# Side-chain swaps in a nanobody designed against YoeB

The target was the putative mRNA interferase YoeB from Bacteroidota.

Target sequence: MDIIYYDEALADIEFWKKSGNKTIQKKIQQLIIAILKDPYEGIGKPEPLKHDLSSLWSRRINREHRIIYQILNDALHIHSLRGHYK

Starting nanobody (numbered sequentially along the chain): QVQLVESGGGLVQAGGSLRLSCAASGRDFDLYAMAWFRQAPGKEREFVAAVLDPDYTKYADSVKGRFTISRDNAKNTVFLQMNSLKPEDTAVYYCAAQRLLSGLRRPDKYDYWGQGTQVTVSS

Predicted complex (target, then binder):
């Protein structure tokens, strides 16, 4: 399964790389690995998003930040890696 | 920073086997996606195989069933077992590593590269 980053997620990846925050970078990579093993169960408290019940999911990076993602056409689509989903 | 050093290349007859190794230095090896790419003279670097964890591997169609990628996170090492080698497999083989995974098959997504090891398959 391939990983596709949307524009916001690409900007978030660059933000985290430049931040020097290795703890958050490690957590993001651990969450991506966990999503690829099982998109709907595992670490980070995976939750479906109520406003788009069939498409988008969230996992926690920490108290402030989440990964927003979906599995579409046998690919992992990452929407964002910073902040909360609205 | 990660440094990658390949070994195990050489000359082998068609139908033979080789096992490539890639020793990685640095922290958090188990969080990197690891891959092998190869480049024949006059051609672009092409994807061979990638591994994120033991249950998540990808292969180029041309090597499926003949090559096996694996990793030993305790030894910070990635392997490529190459069986049933063909002259078309002749190339320099590169180990590569990707932090913050964004694509297993794309060379532009890999942040760290080894120097390469030559594999030559004689007919």
């Amino acid at each position: 399964m391939d990983i596709i980053y949307y524009d916001e997620a690409l900007a978030d990846i660059e933000f985290w790389k430049k931040s020097g925050n290795k703890t958050i970078q490690k957590k993001i990579q651990q969450l991506i690995i966990a999503i690829l093993k099982d998109p709907y169960e595992g670490i980070g408290k995976p939750e479906p998003l109520k406003h788009d019940l069939s498409s988008l999911w969230s996992r926690r990076i920490n108290r402030e930040h989440r990964i927003i993602y979906q599995i579409l056409n046998d690919a992992l689509h990452i929407h964002s890696l910073r902040g909360h989903y609205k | 920073q990660v440094q990658l050093v390949e070994s195990g290349g050489g000359l082998v007859q068609a139908g033979g086997s080789l096992r490539l190794s890639c020793a990685a230095s640095g922290r958090d090896f188990d969080l990197y996606a690891m891959a092998w790419f190869r480049q024949a003279p006059g051609k672009e670097r092409e994807f061979v195989a990638a591994v994120l964890d033991p249950d998540y591997t990808k292969y180029a169609d041309s090597v499926k069933g003949r090559f096996t990628i694996s990793r030993d996170n305790a030894k910070n090492t990635v392997f490529l077992q190459m069986n049933s080698l063909k002259p078309e497999d002749t190339a320099v083989y590169y180990c590569a590593a990707q932090r913050l995974l964004s694509g297993l098959r794309r060379p532009d997504k890999y942040d760290y590269w080894g120097q390469g090891t030559q594999v030559t398959v004689s007919s």

All structures and outcomes below were computed rather than measured, and remain plausible but untested predictions.

## 1. L100->Y

The first swap put tyrosine in place of the binder's CDR3 residue L100, which lay against target I13, K17, Q25 and I28. The mutant underperformed the starting design in silico. It could not be placed reliably on the target, possibly because this helical patch had too little room for a rigid, hydroxyl-bearing ring.

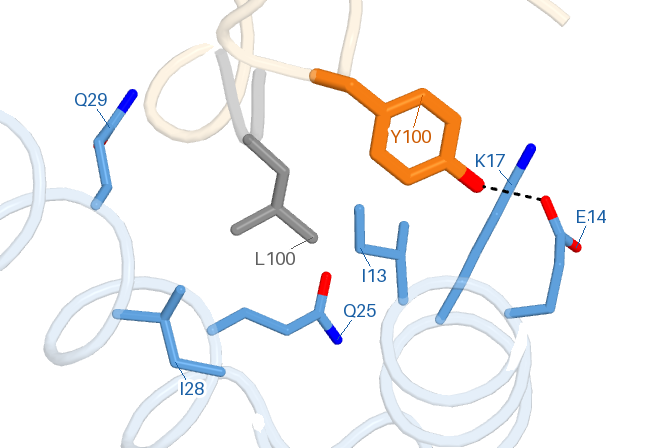
L100->Y near target I13, K17, Q25 and I28, with the old side chain gray, the new one orange and target residues blue. These views use one predicted model apiece and draw its polar contacts as dashes; the discussion ignores those that don't recur across predictions.

## 2. S102->V

Binder S102, a CDR3 residue resting on the target's strand residue Y5, became valine. The ranking was essentially unchanged, and the starting design remained the baseline. Valine only grazed Y5, while binder D53 and K58 formed salt bridges to target K37 and D2, respectively. Extra hydrophobic surface here apparently offered no net benefit.

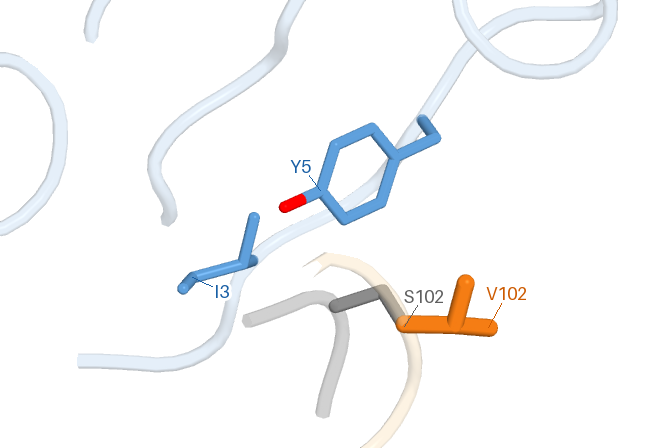
S102->V beside target I3 and Y5.

## 3. L31->P/Y56->F

In CDR1, L31 touched target K26 and made a backbone hydrogen bond to Q29; in CDR2, Y56 leaned on target L36. Changing them to proline and phenylalanine gave a mutant that ranked far worse. No dependable binding mode emerged. Proline restricts the backbone and phenylalanine lacks tyrosine's hydroxyl, but this pair alone could not separate their effects.

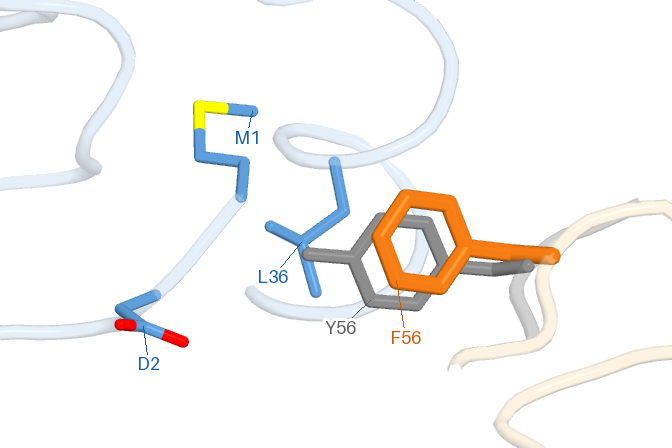
Y56->F near target M1, D2 and L36, with the mutant superposed on the earlier pose.

## 4. D55->S

Serine replaced D55, a CDR2 residue without a persistent target contact. This mutant outperformed the baseline in silico and was carried forward. S55 found no lasting partner either, and binder S102 lost its packing against target Y5, so the contacts did not explain the gain.

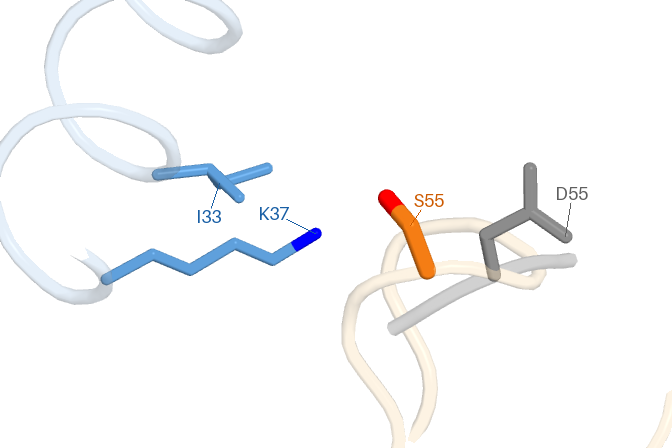
D55->S near target I33 and K37, with the earlier binder superposed on the mutant's pose.

## 5. L52->V

CDR2 residue L52, which sat against the target's helical Q29 and I33, was shortened to valine. The result ranked better and became the baseline. Valine kept both contacts while the binder shifted: its S55 now hydrogen-bonded to target K37, including through the backbone, and its Y56 packed against the same lysine. The smaller side chain probably let CDR2 settle more closely along the helix.

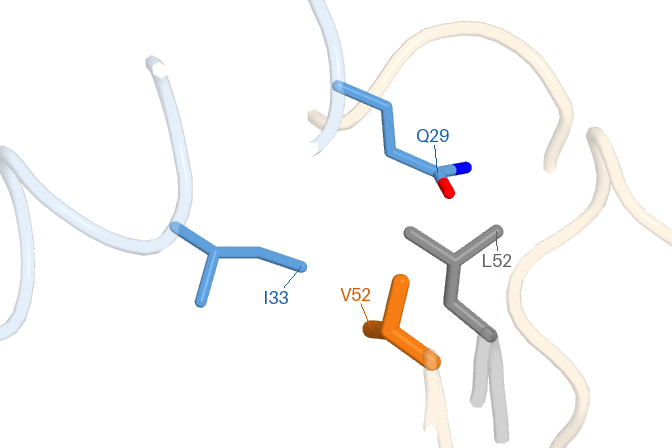
L52->V beside target Q29 and I33.

## 6. L31->R

Arginine was introduced at binder L31, which in this baseline contacted target Q25 and K26 and retained its backbone hydrogen bond to Q29. In silico, the mutant underperformed by a wide margin. Its position on the target was uncertain. A positive charge near target K22 and K26 may have been unfavorable, although losing leucine's packing could have been enough.

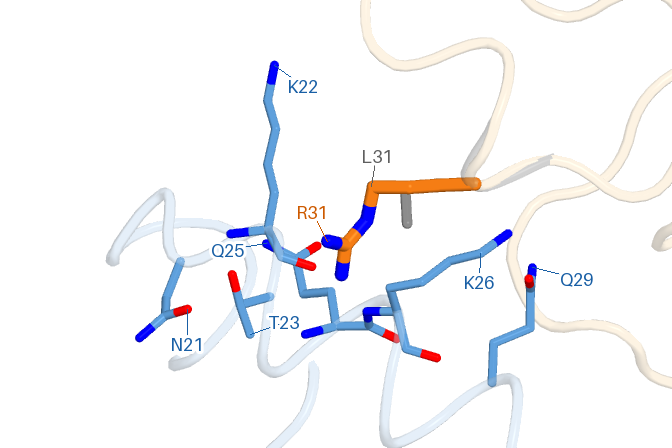
L31->R near target K22, Q25, K26 and Q29, with the mutant superposed on the earlier pose.

## 7. L31->N

The same CDR1 leucine, with its contacts to target Q25, K26 and Q29, was changed to asparagine. This ranked far worse than the baseline, and no well-defined complex was obtained. Asparagine is neutral and roughly leucine-shaped, which suggested that the site needed a nonpolar surface against the aliphatic portions of the target's side chains.

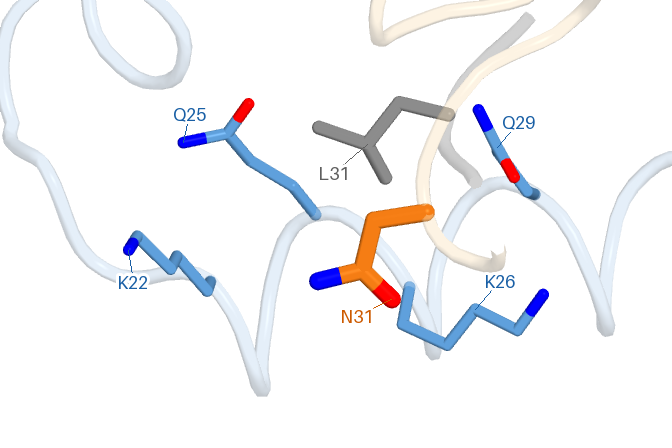
L31->N beside target K22, Q25, K26 and Q29.

## 8. Y56->F

This swap removed the hydroxyl from binder Y56, whose side chain spanned target I33, L36 and K37. The mutant ranked worse. Phenylalanine preserved all three contacts, although binder L100 no longer rested on target Y5. The hydroxyl therefore seemed to matter, but the local contacts did not reveal why.

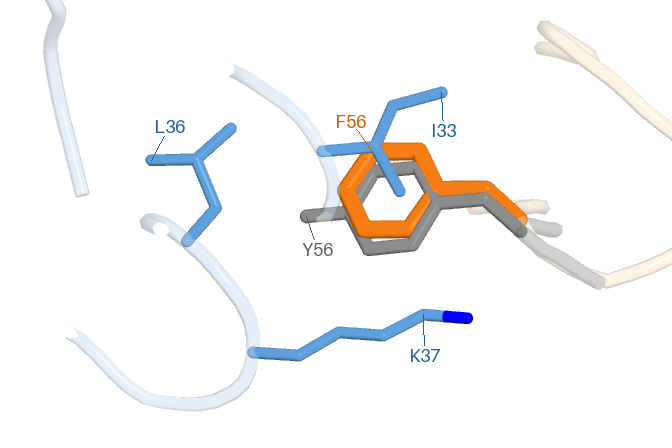
Y56->F beside target I33, L36 and K37.

## 9. L31->P

Proline alone now replaced binder L31, the residue lying across target Q25 and K26 and bonded through the backbone to Q29. The mutant underperformed severely in silico and had no reliable placement. Proline lacks a backbone amide hydrogen and may have distorted CDR1. Since arginine and asparagine fared similarly, however, the simplest shared explanation was the loss of leucine's fit.

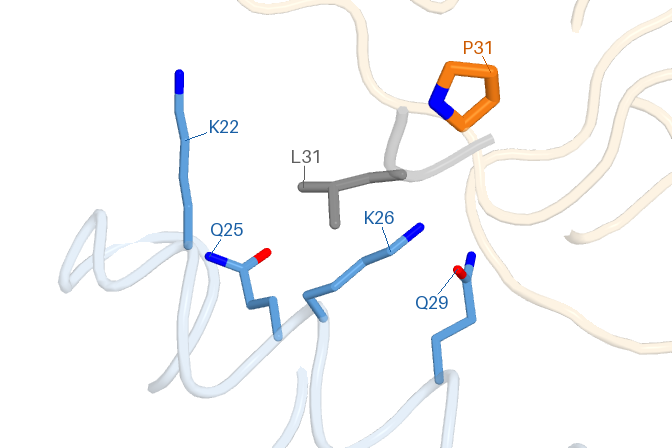
L31->P near target K22, Q25, K26 and Q29, with the mutant superposed on the earlier pose.

## 10. Y56->G

Glycine at binder position 56 removed the whole side chain that had covered target I33, L36 and K37. The design ranked far worse, and its binding mode was unresolved. The penalty exceeded that for phenylalanine, consistent with the ring acting as an anchor, though added loop flexibility may also have contributed.

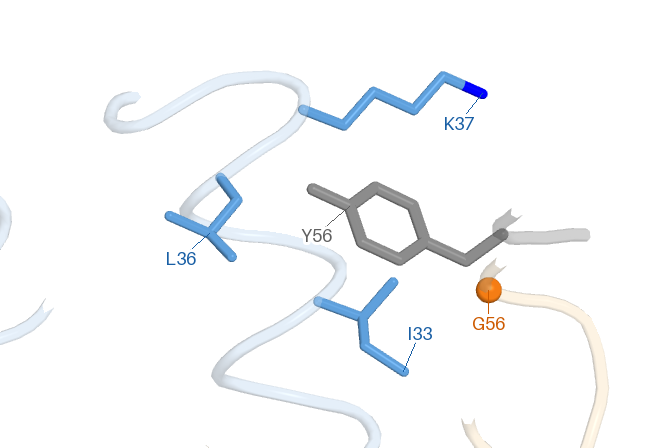
Y56->G beside target I33, L36 and K37.

## 11. S102->V/R106->K

Two CDR3 residues changed: S102, which shared a backbone-to-backbone hydrogen bond with target I3, and R106, which formed a salt bridge with target D2. Together the swaps underperformed in silico.

Both interactions disappeared. V102 only brushed target Y5, L10, I13 and K17, and K106 had no stable partner. Binder L100 gained contacts with target Y5, Q25 and I28, but CDR1 lost a hydrogen bond to target K26 and CDR2 lost part of its hold on K37. Valine had been neutral on an earlier baseline, which pointed toward the lysine without isolating it.

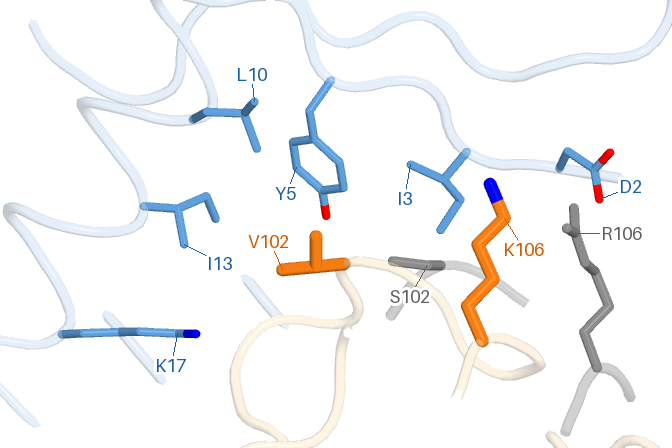
S102->V/R106->K near target D2, I3, Y5 and I13.

## 12. Y32->N/Y56->I

Asparagine replaced CDR1 residue Y32, which scarcely reached target Q29, and isoleucine replaced binder Y56 over target I33, L36 and K37. This combination ranked far worse.

N32 remained marginal, and I56 kept only the L36 contact. The binder shifted, losing interactions with target Q25, K26 and Q29 while gaining salt bridges to K37 and D2 and packing against K17. Loss of the ring at position 56 was a plausible cause, but a contribution from N32 could not be excluded.

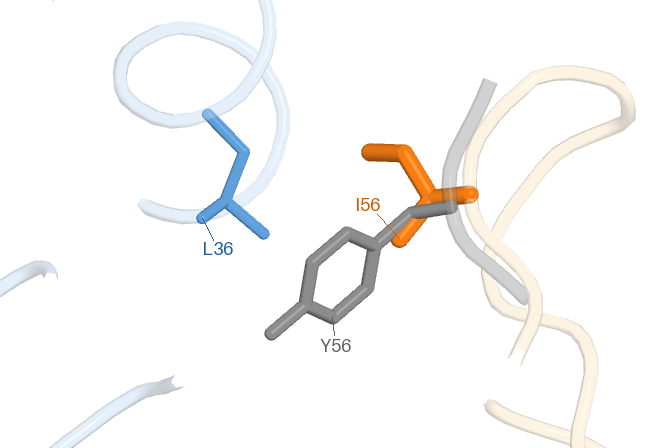
Y56->I near target L36, with the earlier binder superposed on the mutant's pose.

## 13. R99->Y/S102->K

In CDR3, tyrosine replaced R99, which hydrogen-bonded to target Q25, and lysine replaced S102, whose backbone paired with that of target I3. The mutant outperformed the baseline in silico, and both swaps were retained.

Y99 still bonded to Q25 and also lay against target I13 and K17, whereas K102 only skimmed I3 and Y5. Binder L100 exchanged target Y5 and I13 for Q25 and Q29, and binder L101 reached target L36. A neutral ring may have suited the surroundings of K17 better than a positive arginine, although this mutant did not separate the two swaps.

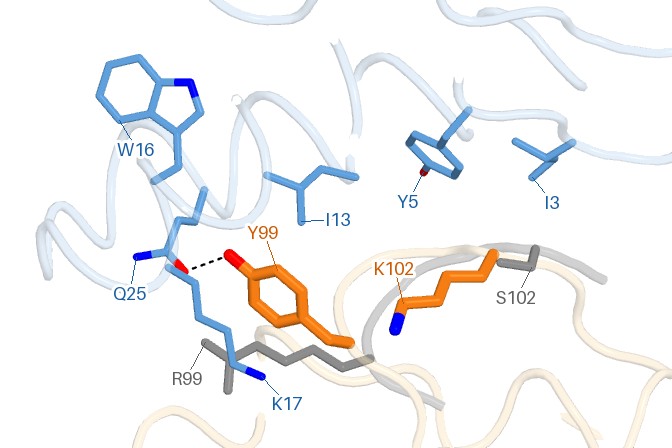
R99->Y/S102->K near target I3, Y5, I13, K17 and Q25.

## 14. G103->R

CDR3 residue G103, in only glancing contact with target I3, became arginine. The mutant ranked worse, even though arginine packed against target D2 and formed a salt bridge with it. The contacts did not account for the decline; the loop may have depended on a backbone conformation that glycine adopts more easily.

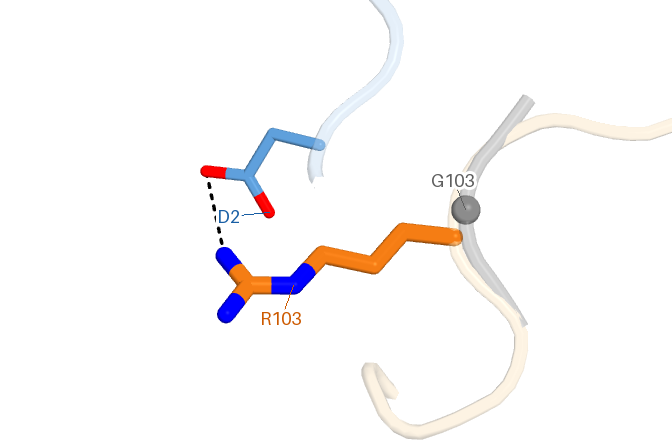
G103->R beside target D2.

## 15. L100->F

Phenylalanine was substituted for binder L100, which now touched target Q25 and made a backbone hydrogen bond to Q29. It underperformed leucine in silico. The ring contacted target I13, Q25 and I28, but the bond to Q29 was gone. Together with the earlier tyrosine swap, this suggested that aromatic bulk fitted poorly here.

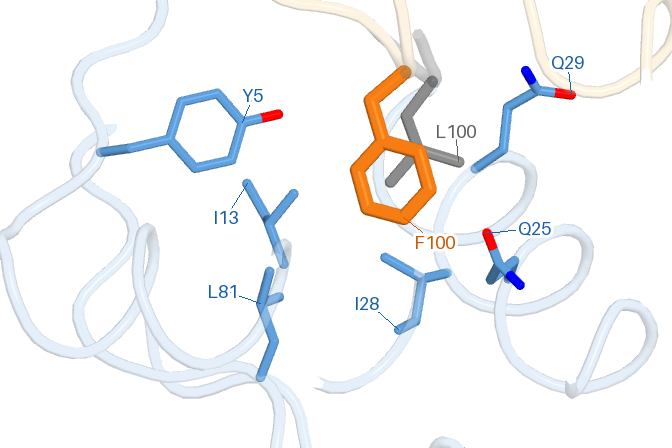
L100->F among target I13, Q25, I28 and Q29.

## 16. D30->N/A33->L

Both swaps fell in CDR1, where D30 formed a salt bridge with target K22 and a backbone hydrogen bond to K26, and A33 lightly touched target Q29. The pair ranked worse than the baseline.

N30 kept only the backbone bond, and L33 added no substantial contact. Binder L100 regained target I13, but L31 lost target K22, S55 lost a hydrogen bond to K37, and Y56 lost L36. Either the missing charge or the added bulk could have unsettled the loops.

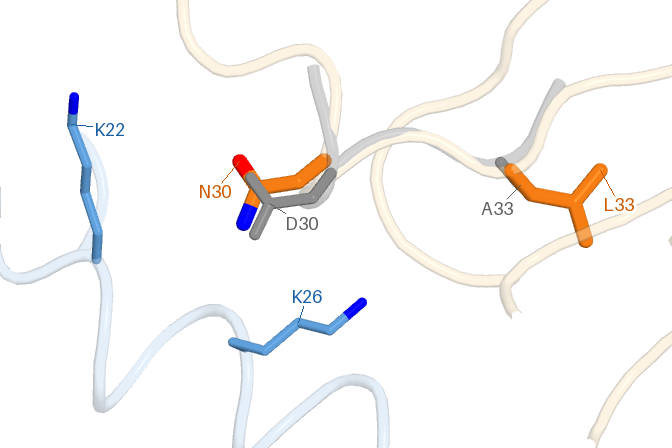
D30->N/A33->L with target K22 and K26.

## 17. D30->L

Binder D30, the partner of target K22 and K26, was next changed on its own to leucine. The mutant ranked about level with the baseline and was not adopted. The backbone bond to K26 survived, while the salt bridge and binder L31's contact with K22 did not. The charge thus appeared dispensable, unless leucine compensated for it in some other way.

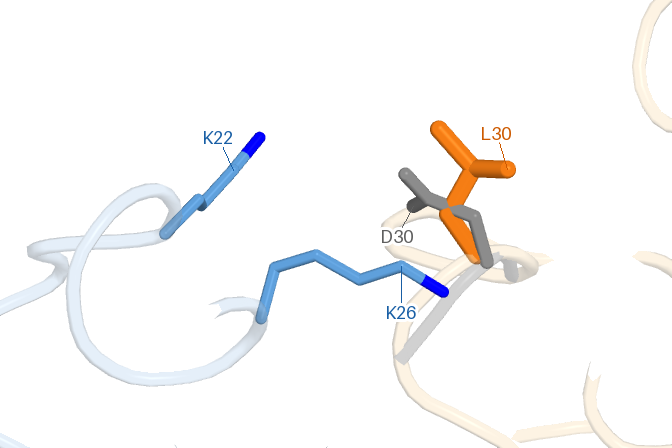
D30->L beside target K22 and K26.

## 18. D30->S/L101->F

Serine replaced binder D30 opposite target K22 and K26. Phenylalanine replaced CDR3 residue L101, which nestled among target I3, I32 and L36 with a backbone hydrogen bond to Y5. In silico, the mutant underperformed.

Both backbone bonds persisted and F101 additionally reached target I33, but target K22 lost its salt bridge to position 30 and its contact with binder L31. Because D30->L had tolerated those same losses, crowding by the ring was the likelier, though unproven, cause.

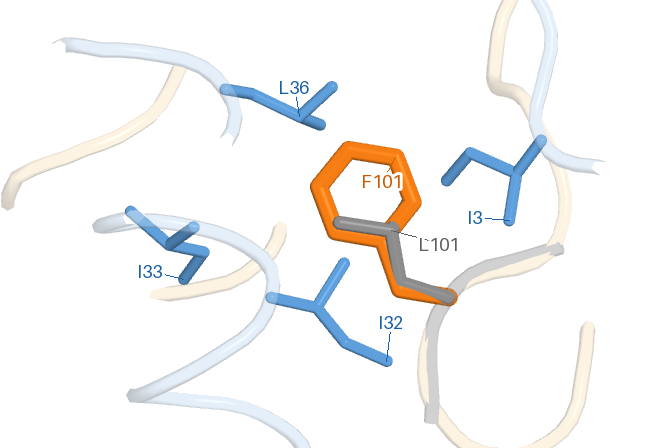
L101->F among target I3, I32, I33 and L36.

## 19. Y99->Q

Glutamine took the place of binder Y99, which covered target I13 and K17 and hydrogen-bonded to Q25. This mutant ranked worse. Q99 made only faint contact with K17 and Q25. Binder L100 returned from target Q25 and Q29 to Y5 and I13, binder L101 left L36, and the backbone of binder K102 paired with target I3. With K102 held constant, the result indicated that tyrosine itself contributed, probably through both its packing and its effect on the loop.

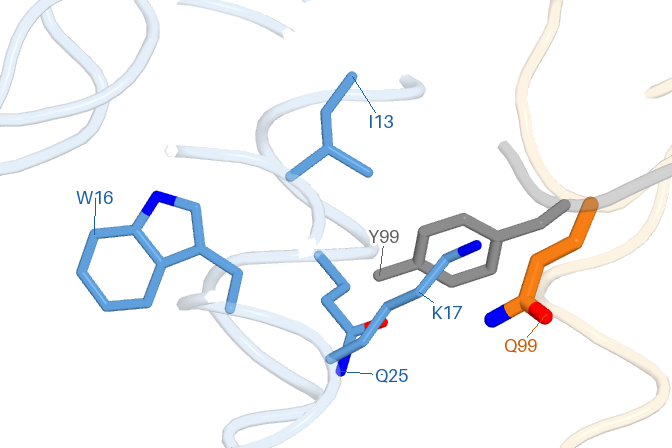
Y99->Q beside target I13, W16, K17 and Q25.

## Final design and target preferences

The best design was mutant 13, which carried L52->V/D55->S/R99->Y/S102->K. It ranked far better than the starting nanobody, and its interface was predicted with confidence.

Final sequence: QVQLVESGGGLVQAGGSLRLSCAASGRDFDLYAMAWFRQAPGKEREFVAAVVDPSYTKYADSVKGRFTISRDNAKNTVFLQMNSLKPEDTAVYYCAAQYLLKGLRRPDKYDYWGQGTQVTVSS

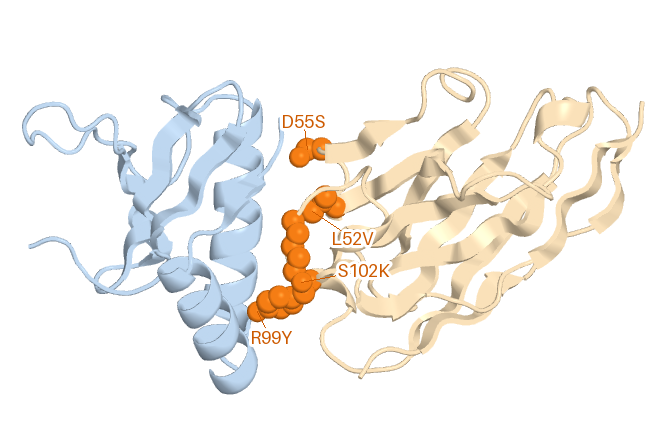
The final complex, with the target pale blue, the binder pale orange and side chains differing from the start shown as orange spheres.

The predictions favored a binder that laid all three CDRs along the target's helical stretch from K22 to K37, with CDR3 also reaching I3, Y5, I13 and K17. Binder positions 31 and 56 were the most sensitive: leucine was preferred against target K22, Q25 and K26, and tyrosine against target I33, L36 and K37. The rest of CDR2 did best with a compact valine at 52 and a small, neutral serine at 55 that could hydrogen-bond to target K37. In CDR3, the preferred arrangement was tyrosine at 99, leucines at 100 and 101, and glycine at 103, although position 101 was changed only as part of a pair. Binder D28 and D30 both formed salt bridges with target K22, but D28 was never varied and the charge at 30 appeared optional.

The predictions disfavored polar residues or proline at binder position 31, loss of the ring or hydroxyl at 56, glutamine at 99, and aromatic residues at 100 and probably 101. New salt bridges or broader contact did not by themselves improve the ranking. The modelled interface instead favored side chains sized to their sites, with aliphatic residues at 31, 52, 100 and 101 and tyrosines at 56 and 99.